# A helical minibinder on a glyoxalase-family sheet

The binder covers a patch of β-strands and their flanking loops, where hydrophobic side chains lie among polar and charged ones. This surface belongs to a catechol 2,3-dioxygenase-like lactoylglutathione lyase family enzyme from Actinomycetota.

Target sequence: MQISNVLAGVAVSDLPRARRWYESLFGRGVDAEPMAGLVEWHTPGGVVQLVSDPERAGGSLVTLQVPDARQALTELAERDGPTVDLDDTTSDKVLFARVTDPDGNAITVVQVREGVRLSP

The 83-residue minibinder meets it with helices 1 and 4.

Starting binder: NDSDDEEAQFVIPLATIASYYLNLLEKAKSEKKIKKLIKSLLKSVGIDSEELVEALYEIYKEVEPSKVYSAFIKAILDFARSN

Predicted structure:
């Protein structure tokens, strides 16, 4: 199987509310709205889709690897998003934070510290 | 350096999986159900230890809720480093 892209779906119960929350998370408006009930952010690492699906809402998990987790979380709080604790002491390799969206979806933010190598 | 790679490769999925299980734990009401979820979390990262299940249960019951996530990850990582 040759894979040219990955699209990750996050199920939400109230798409307008979730869209506002994720706009605060990403610091920008959506990149696409391909159809009613689905919006997308296009990142270098793949596509994050919000899908209106009340039955699945809160059951999704996504990990966002960012170059600067402290800056990302500080900016999230400045955009009226949640204030989230960053763990920068448990591992000298990875910083991590638990971010929960309004439906309870698990959004994990991680930063790999300088000089640490992950498999390609 | 290989140790750095191995720890990072363990901690990232652990942070993801722990966040998911904490969402499930917030809905669990009994000690039996909580310990079953903790055991499933540990199995997901390749750990079969009743001692660690009990330790994480005590963390869940005693630690300030906002600090449980980090405390879980630290306890699991410390166990993995020792075993």
């Amino acid at each position: 199987m040759q894979i040219s892209n990955v699209l990750a779906g996050v199920a939400v119960s109230d798409l307008p509310r979730a869209r506002r929350w994720y706009e605060s998370l990403f610091g920008r408006g959506v990149d696409a709205e391909p159809m009613a009930g689905l919006v997308e952010w296009h990142t270098p690492g793949g596509v994050v889709q919000l899908v209106s699906d009340p039955e699945r809402a809160g059951g999704s998990l996504v990990t966002l690897q960012v170059p600067d987790a402290r800056q990302a979380l500080t900016e999230l709080a400045e955009r009226d998003g949640p204030t989230v604790d960053l763990d920068d002491t448990t591992s000298d390799k990875v910083l991590f934070a638990r971010v929960t969206d309004p439906d309870g979806n698990a959004i994990t933010v991680v930063q790999v510290r300088e000089g640490v190598r992950l498999s390609p | 350096n290989d140790s750095d790679d191995e720890e990072a490769q363990f901690v990232i999925p652990l942070a993801t999986i722990a966040s998911y299980y904490l969402n499930l734990l917030e809905k669990a009401k009994s000690e039996k159900k909580i310990k079953k979820l903790i055991k499933s979390l540990l199995k997901s990262v390749g750990i079969d230890s009743e001692e660690l299940v009990e330790a994480l249960y005590e963390i869940y019951k005693e630690v300030e809720p906002s600090k449980v996530y980090s405390a879980f990850i630290k306890a699991i990582l410390d166990f993995a480093r020792s075993n």

All structures and binding effects described here are computed predictions, and none has been measured. Edits always refer to the binder, and each variant is built on and compared with the best design so far.

## The sheet around target Phe96 and Arg98

What does p.Ile12Phe/p.Asn23Glu do in helix 1? Binder Ile12 rests against target Val94 and Leu118, while binder Asn23 hydrogen-bonds to target Arg98 and the Gly104 backbone.

Result: Predicted binding is essentially unchanged, and the starting design stays. The phenylalanine also reaches target Thr63, Gln65, Val110 and Val112, and the glutamate forms a salt bridge with target Arg98. Wider contact brings no net benefit here.

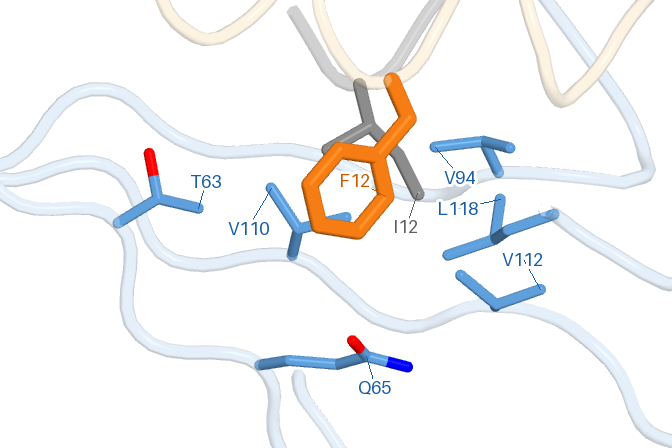
The p.Ile12Phe edit, with the old side chain in gray, the new one in orange and target residues including Val94, Val110 and Leu118 in blue. Here and below, any dashes link polar atoms that lie close in one sampled model; some don't hold up in repeat predictions, and the text doesn't count them.

How does p.Ile73Asn fare in helix 4, where the isoleucine lies against target Phe96?

Result: It underperforms in silico. Asparagine still meets the ring, but a polar amide is probably a poorer partner for it than a hydrocarbon side chain.

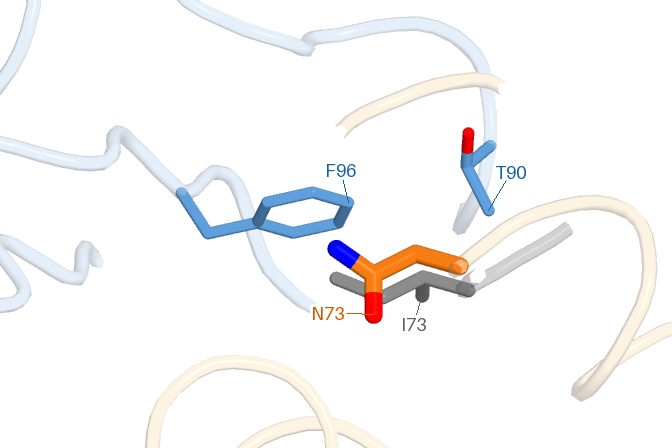
The p.Ile73Asn edit beside target Thr90 and Phe96.

What follows from p.Asp5Ala/p.Ala15Gln? In helix 1, the aspartate hydrogen-bonds to the backbone of target Arg117, and the alanine touches target Phe96.

Result: The pair is predicted to diminish binding greatly, and the binder cannot be placed reliably on the target. Glutamine may crowd the sheet, or the aspartate's bond may be missed.

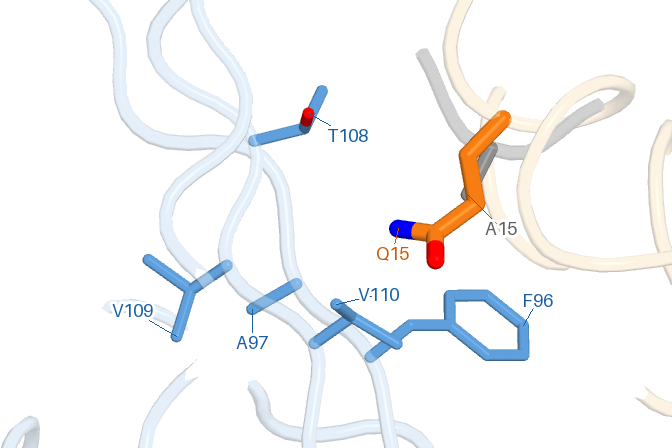
The p.Ala15Gln edit near target Phe96, Thr108 and Val110.

What about p.Ser19Ala/p.Ile73Val? Binder Ser19 in helix 1 sits against target Arg98, and binder Ile73 against target Phe96.

Result: This variant is predicted to boost binding, and both edits are carried forward. The smaller residues keep the same partners. Binder Asn23 gains a hydrogen bond to target Thr100, while binder Leu22 leaves target Arg98. Trimming may let the helices settle better on the sheet, though neither edit can be credited alone.

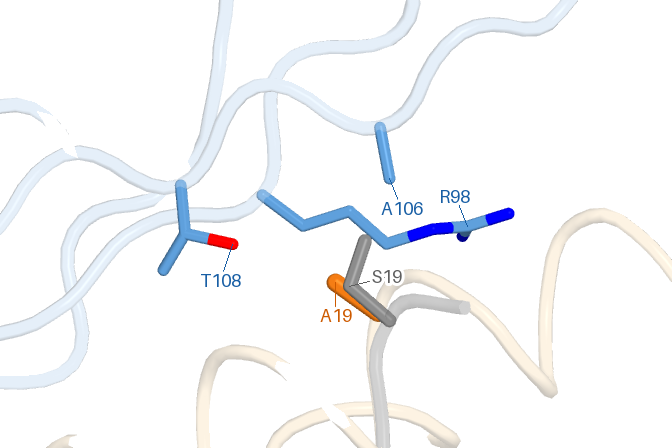
The p.Ser19Ala edit with target Arg98, Ala106 and Thr108.

How does p.Asp5Val/p.Ala15Leu compare, again replacing the binder's contacts with target Arg117 and Phe96?

Result: It underperforms severely in silico. The valine makes no lasting contact. The leucine reaches target Phe96, Thr108 and Val110, but binder Val11 loses target Ser91 and Phe96. Added bulk may lift helix 1, although the loss of the aspartate could also be responsible.

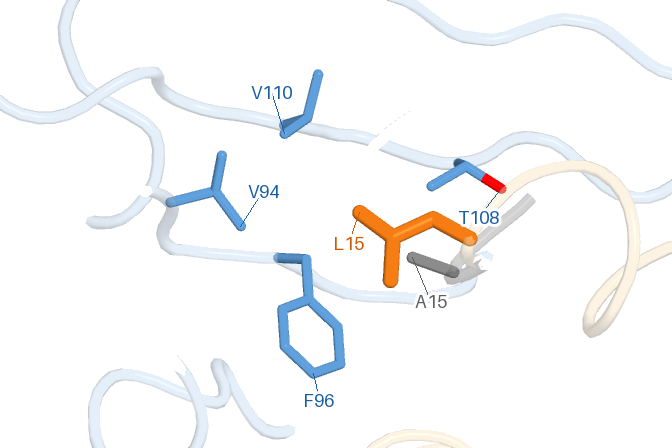
The p.Ala15Leu edit among target Val94, Phe96, Thr108 and Val110.

What happens with p.Tyr69Phe/p.Leu77Thr in helix 4? The tyrosine lies across target Phe96, Ala97 and Arg98, and the leucine only grazes target Thr90.

Result: Predicted binding diminishes sharply. Phenylalanine keeps the tyrosine's partners and threonine meets target Thr90, yet helix 1 loses contacts with target Ser91, Thr100 and Ser119. Changes in one helix may therefore shift the other.

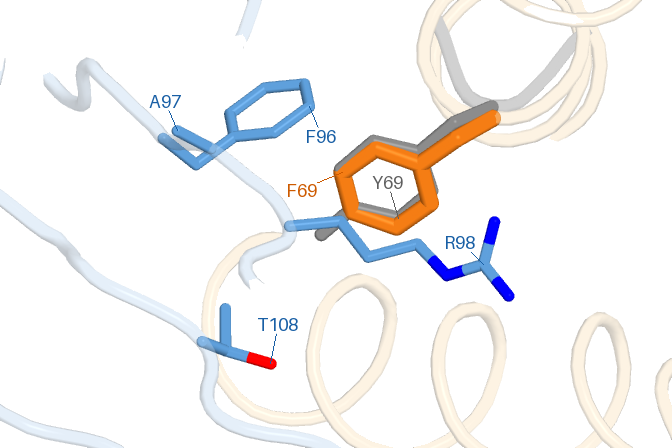
The p.Tyr69Phe edit beside target Phe96, Ala97 and Arg98.

What does p.Ala15Ser do where the alanine meets target Phe96?

Result: It performs about the same in silico and is not kept. Serine preserves the contact, probably because it is nearly as small as alanine. That fits a size limit here, which the paired glutamine and leucine edits suggest but do not prove.

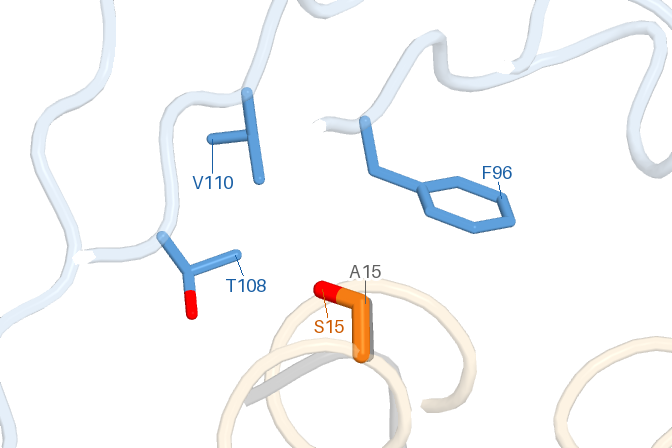
The p.Ala15Ser edit with target Phe96, Thr108 and Val110.

## Helix 4 and the loop at target Thr90

How does p.Val73Leu affect the binder, given that the valine rests on target Phe96?

Result: The edit is predicted to diminish binding greatly. Leucine still touches the ring, and contacts appear elsewhere with target Asp87 and Arg98, but binder Val11 loses target Ser91. Shape seems to matter as well as hydrophobicity, since valine and isoleucine branch next to the backbone and leucine farther out.

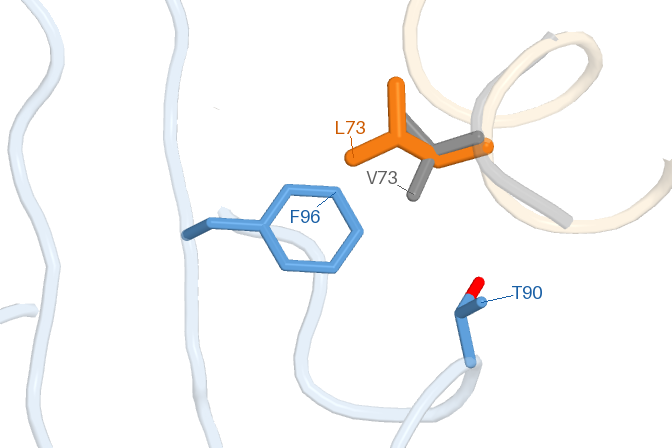
The p.Val73Leu edit near target Thr90 and Phe96.

And p.Leu77Glu, at a residue that only brushes target Thr90?

Result: It underperforms by a wide margin in silico. Glutamate finds no stable partner. Binder Glu7 gains a salt bridge with target Lys93, but binder Val11 loses target Ser91 and Val94. The leucine's own faint contact does not explain so large an effect; it may help position the helices.

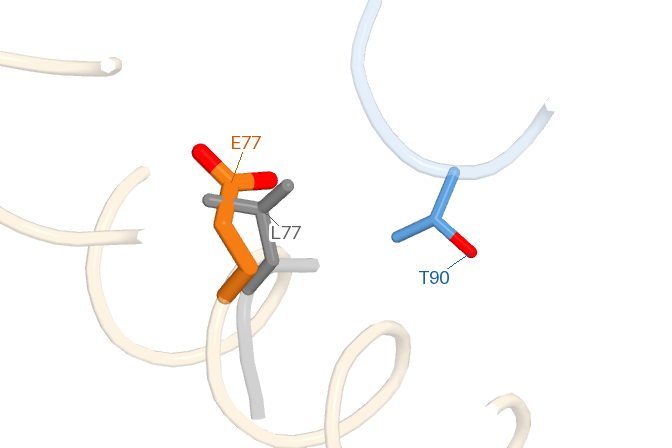
The p.Leu77Glu edit beside target Thr90.

## The strands around target Leu61 and Arg98

What comes of p.Ala19Val/p.Asn23Lys? The alanine touches target Arg98, and the asparagine hydrogen-bonds to target Arg98, Thr100 and the Gly104 backbone.

Result: Modelled binding diminishes steeply, with no dependable bound arrangement. Valine may be too bulky for this spot, and lysine could be repelled by target Arg98.

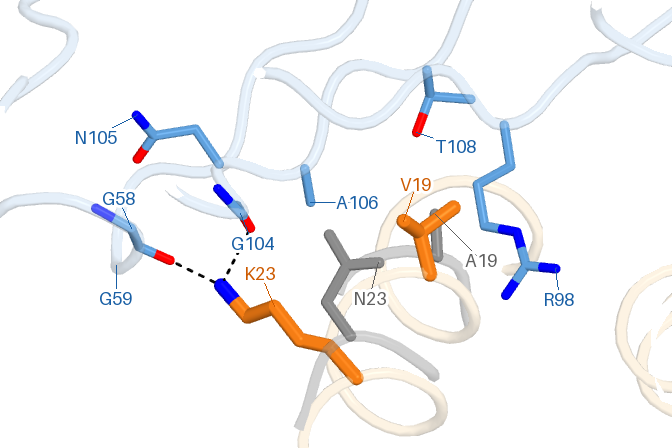
The p.Ala19Val/p.Asn23Lys edits near target Arg98, Gly104 and Ala106.

What about p.Asn23Tyr/p.Lys74Asn, which replaces that same hydrogen-bonding asparagine and a helix 4 lysine lying against target Thr90?

Result: The variant underperforms heavily in silico. Tyrosine turns to target Gly58 and Gly59, giving up the original hydrogen bonds, while the new asparagine retains target Thr90. The lost bonds are a plausible cause, but the edits are not separated.

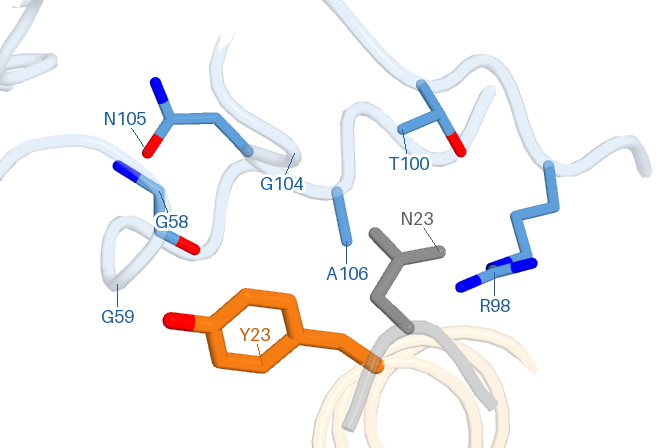
The p.Asn23Tyr edit with target Gly58, Gly59, Arg98 and Thr100.

How does p.Thr16Val/p.Tyr69Val fare? The helix 1 threonine touches target Leu61 and hydrogen-bonds to target Thr63, and the tyrosine covers target Phe96 through Arg98.

Result: These edits are predicted to diminish binding greatly, leaving the binder's placement uncertain. One removes a hydrogen-bonding hydroxyl and the other a broad aromatic surface, and either loss could matter.

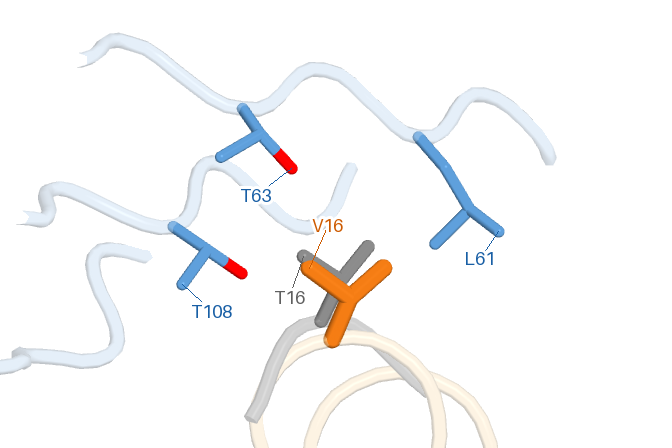
The p.Thr16Val edit beside target Leu61, Thr63 and Thr108.

## The flanking loops and adjoining sheet

What does p.Ala8Leu/p.Val11Ala do early in helix 1? The alanine lightly contacts target Lys93, Val94, Val116 and Leu118, and the valine nestles against target Ser91, Val94 and Phe96.

Result: It underperforms in silico. Leucine reaches target Lys93 and Val112, but the new alanine only skims target Val94, and hydrogen bonds to target Arg117 and Ser119 disappear. Bulk at position 8 apparently does not substitute for packing at 11.

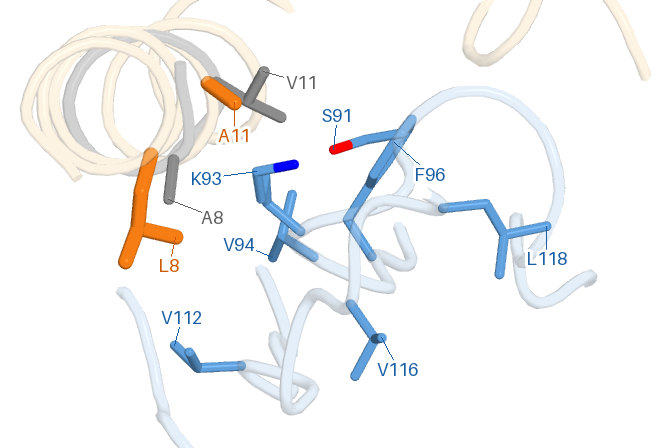
The p.Ala8Leu/p.Val11Ala edits among target Lys93, Val94, Phe96 and Val112.

What does p.Tyr69Phe do alone, at the binder's contact with target Phe96, Ala97 and Arg98?

Result: It is predicted to diminish binding. The ring keeps its partners, so its contacts do not explain the hydroxyl's value. The decline is milder than when p.Leu77Thr accompanies it, suggesting that the threonine adds a cost.

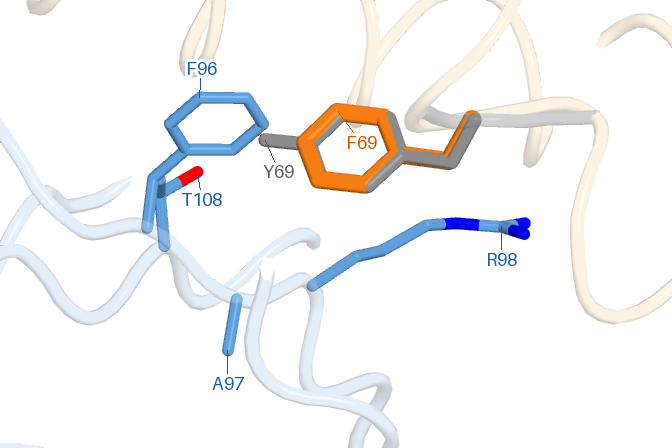
The p.Tyr69Phe edit with target Phe96, Ala97, Arg98 and Thr108.

How does p.Glu7Arg/p.Lys67Arg compare? The helix 1 glutamate hydrogen-bonds to target Ser91 and touches target Lys93, close to the like charge of target Asp92. The helix 4 lysine forms a salt bridge with target Asp85.

Result: The pair underperforms in silico. Neither arginine holds a steady contact, so the lost polar interactions probably outweigh any relief of charge repulsion.

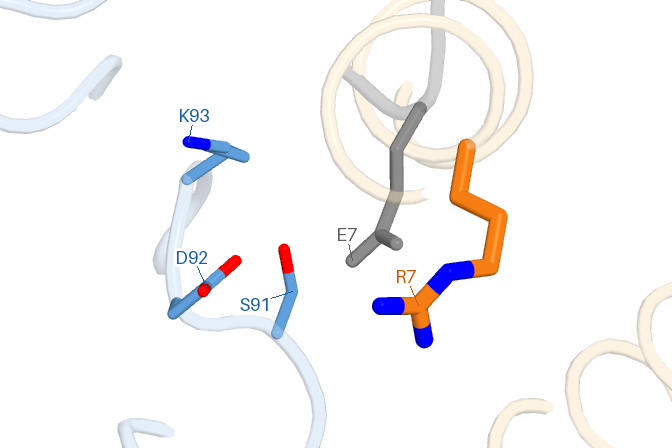
The p.Glu7Arg edit near target Ser91, Asp92 and Lys93.

What follows from p.Gln9Arg in helix 1, where the glutamine hydrogen-bonds to target Ser119?

Result: It outperforms the best design so far in silico and is carried forward. Arginine only grazes target Leu118, Ser119 and Pro120, and binder Ile12 loses target Leu118. These contacts do not explain the gain.

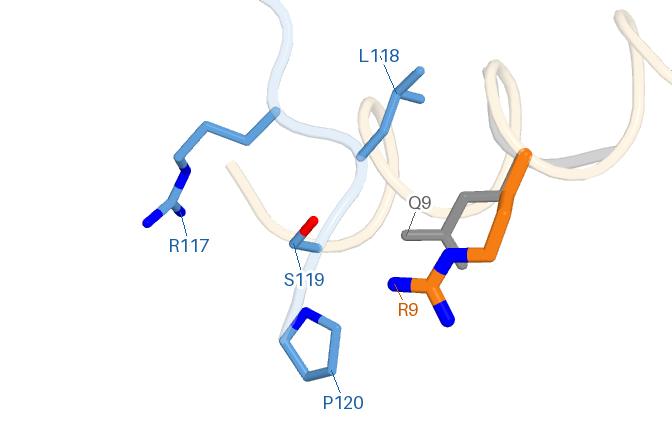
The p.Gln9Arg edit beside target Arg117, Leu118, Ser119 and Pro120.

What about p.Val11Leu, where the valine meets target Ser91, Val94 and Phe96?

Result: Predicted binding holds about level, and valine stays. Leucine gives up target Ser91 but keeps the hydrophobic partners, which probably matter more.

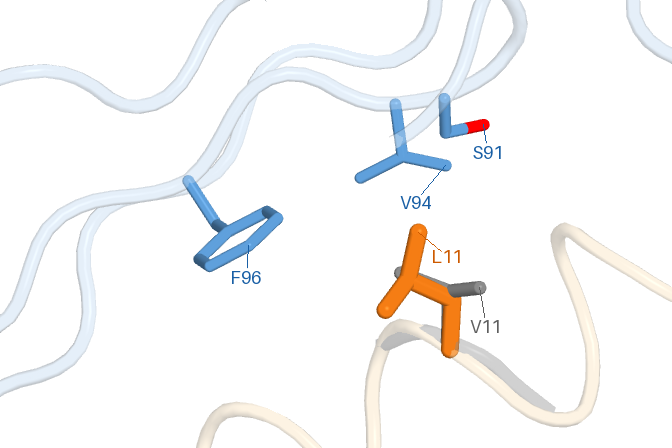
The p.Val11Leu edit with target Ser91, Val94 and Phe96.

What happens when p.Val11Leu/p.Ala15Ser changes these neighbors of target Phe96 together?

Result: The variant is comparable in silico and is not adopted. Both residues still touch the ring. Binder Thr16 adds a hydrogen bond to target Thr108 and binder Tyr20 reaches target Gly59, with no evident benefit.

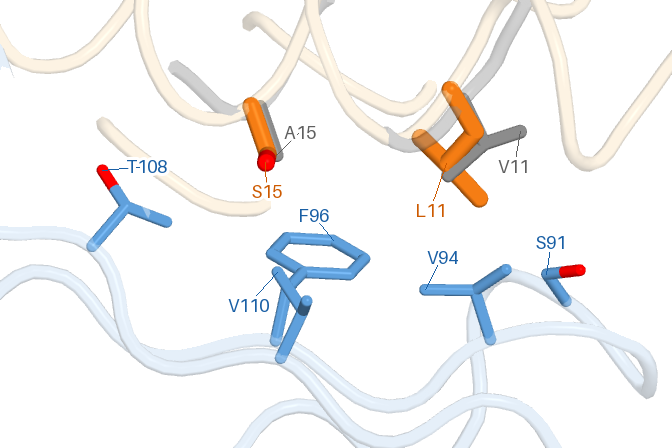
The p.Val11Leu/p.Ala15Ser edits near target Val94, Phe96 and Thr108.

How does p.Ala8Tyr fare, where the alanine sits loosely by target Lys93, Val94, Val116 and Leu118?

Result: It is predicted to diminish binding. Tyrosine makes only glancing contact with target Lys93 and Val94, suggesting that there is no useful pocket for its ring.

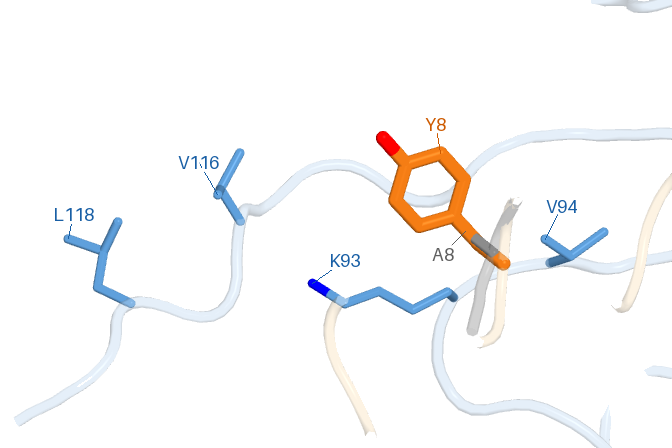
The p.Ala8Tyr edit among target Lys93, Val94, Val116 and Leu118.

## The whole interface

The best design overall carries p.Gln9Arg/p.Ser19Ala/p.Ile73Val. It far outperforms the starting design in silico, and its interface is predicted with confidence.

Final binder: NDSDDEEARFVIPLATIAAYYLNLLEKAKSEKKIKKLIKSLLKSVGIDSEELVEALYEIYKEVEPSKVYSAFVKAILDFARSN

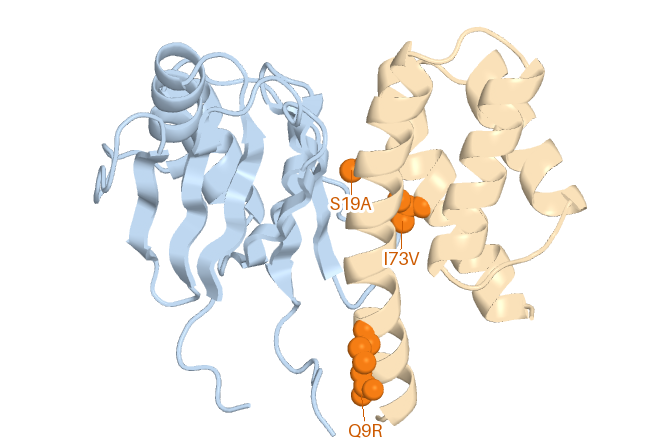
The final complex, with the target in pale blue, the binder in pale orange and the side chains that differ from the start as orange spheres.

The predictions favor a closely fitted, mostly hydrophobic cluster around target Phe96. On the binder, that means valine or leucine at 11, a small alanine or serine at 15, tyrosine over phenylalanine at 69, and a β-branched hydrophobic residue at 73. Valine there is favored in combination with alanine at 19, which faces target Arg98.

Polar contacts border this cluster in the favored model. Binder Thr16 hydrogen-bonds to target Thr63, binder Asn23 to target Arg98, Thr100 and Gly104, and binder Ser70 to target Asp87. Binder Asp2 and Glu26 form salt bridges with target Arg117 and Arg98, respectively. The predictions also prefer binder Arg9 and Leu77, although neither makes much direct contact.

Single edits argue against tyrosine at binder position 8, asparagine or leucine at 73, and glutamate at 77. Paired edits suggest, less firmly, avoiding bulk at 15 and 19, lysine or tyrosine at 23, and alanine at 11. On this surface, a larger side chain that reaches more of the target is no assurance of better predicted binding.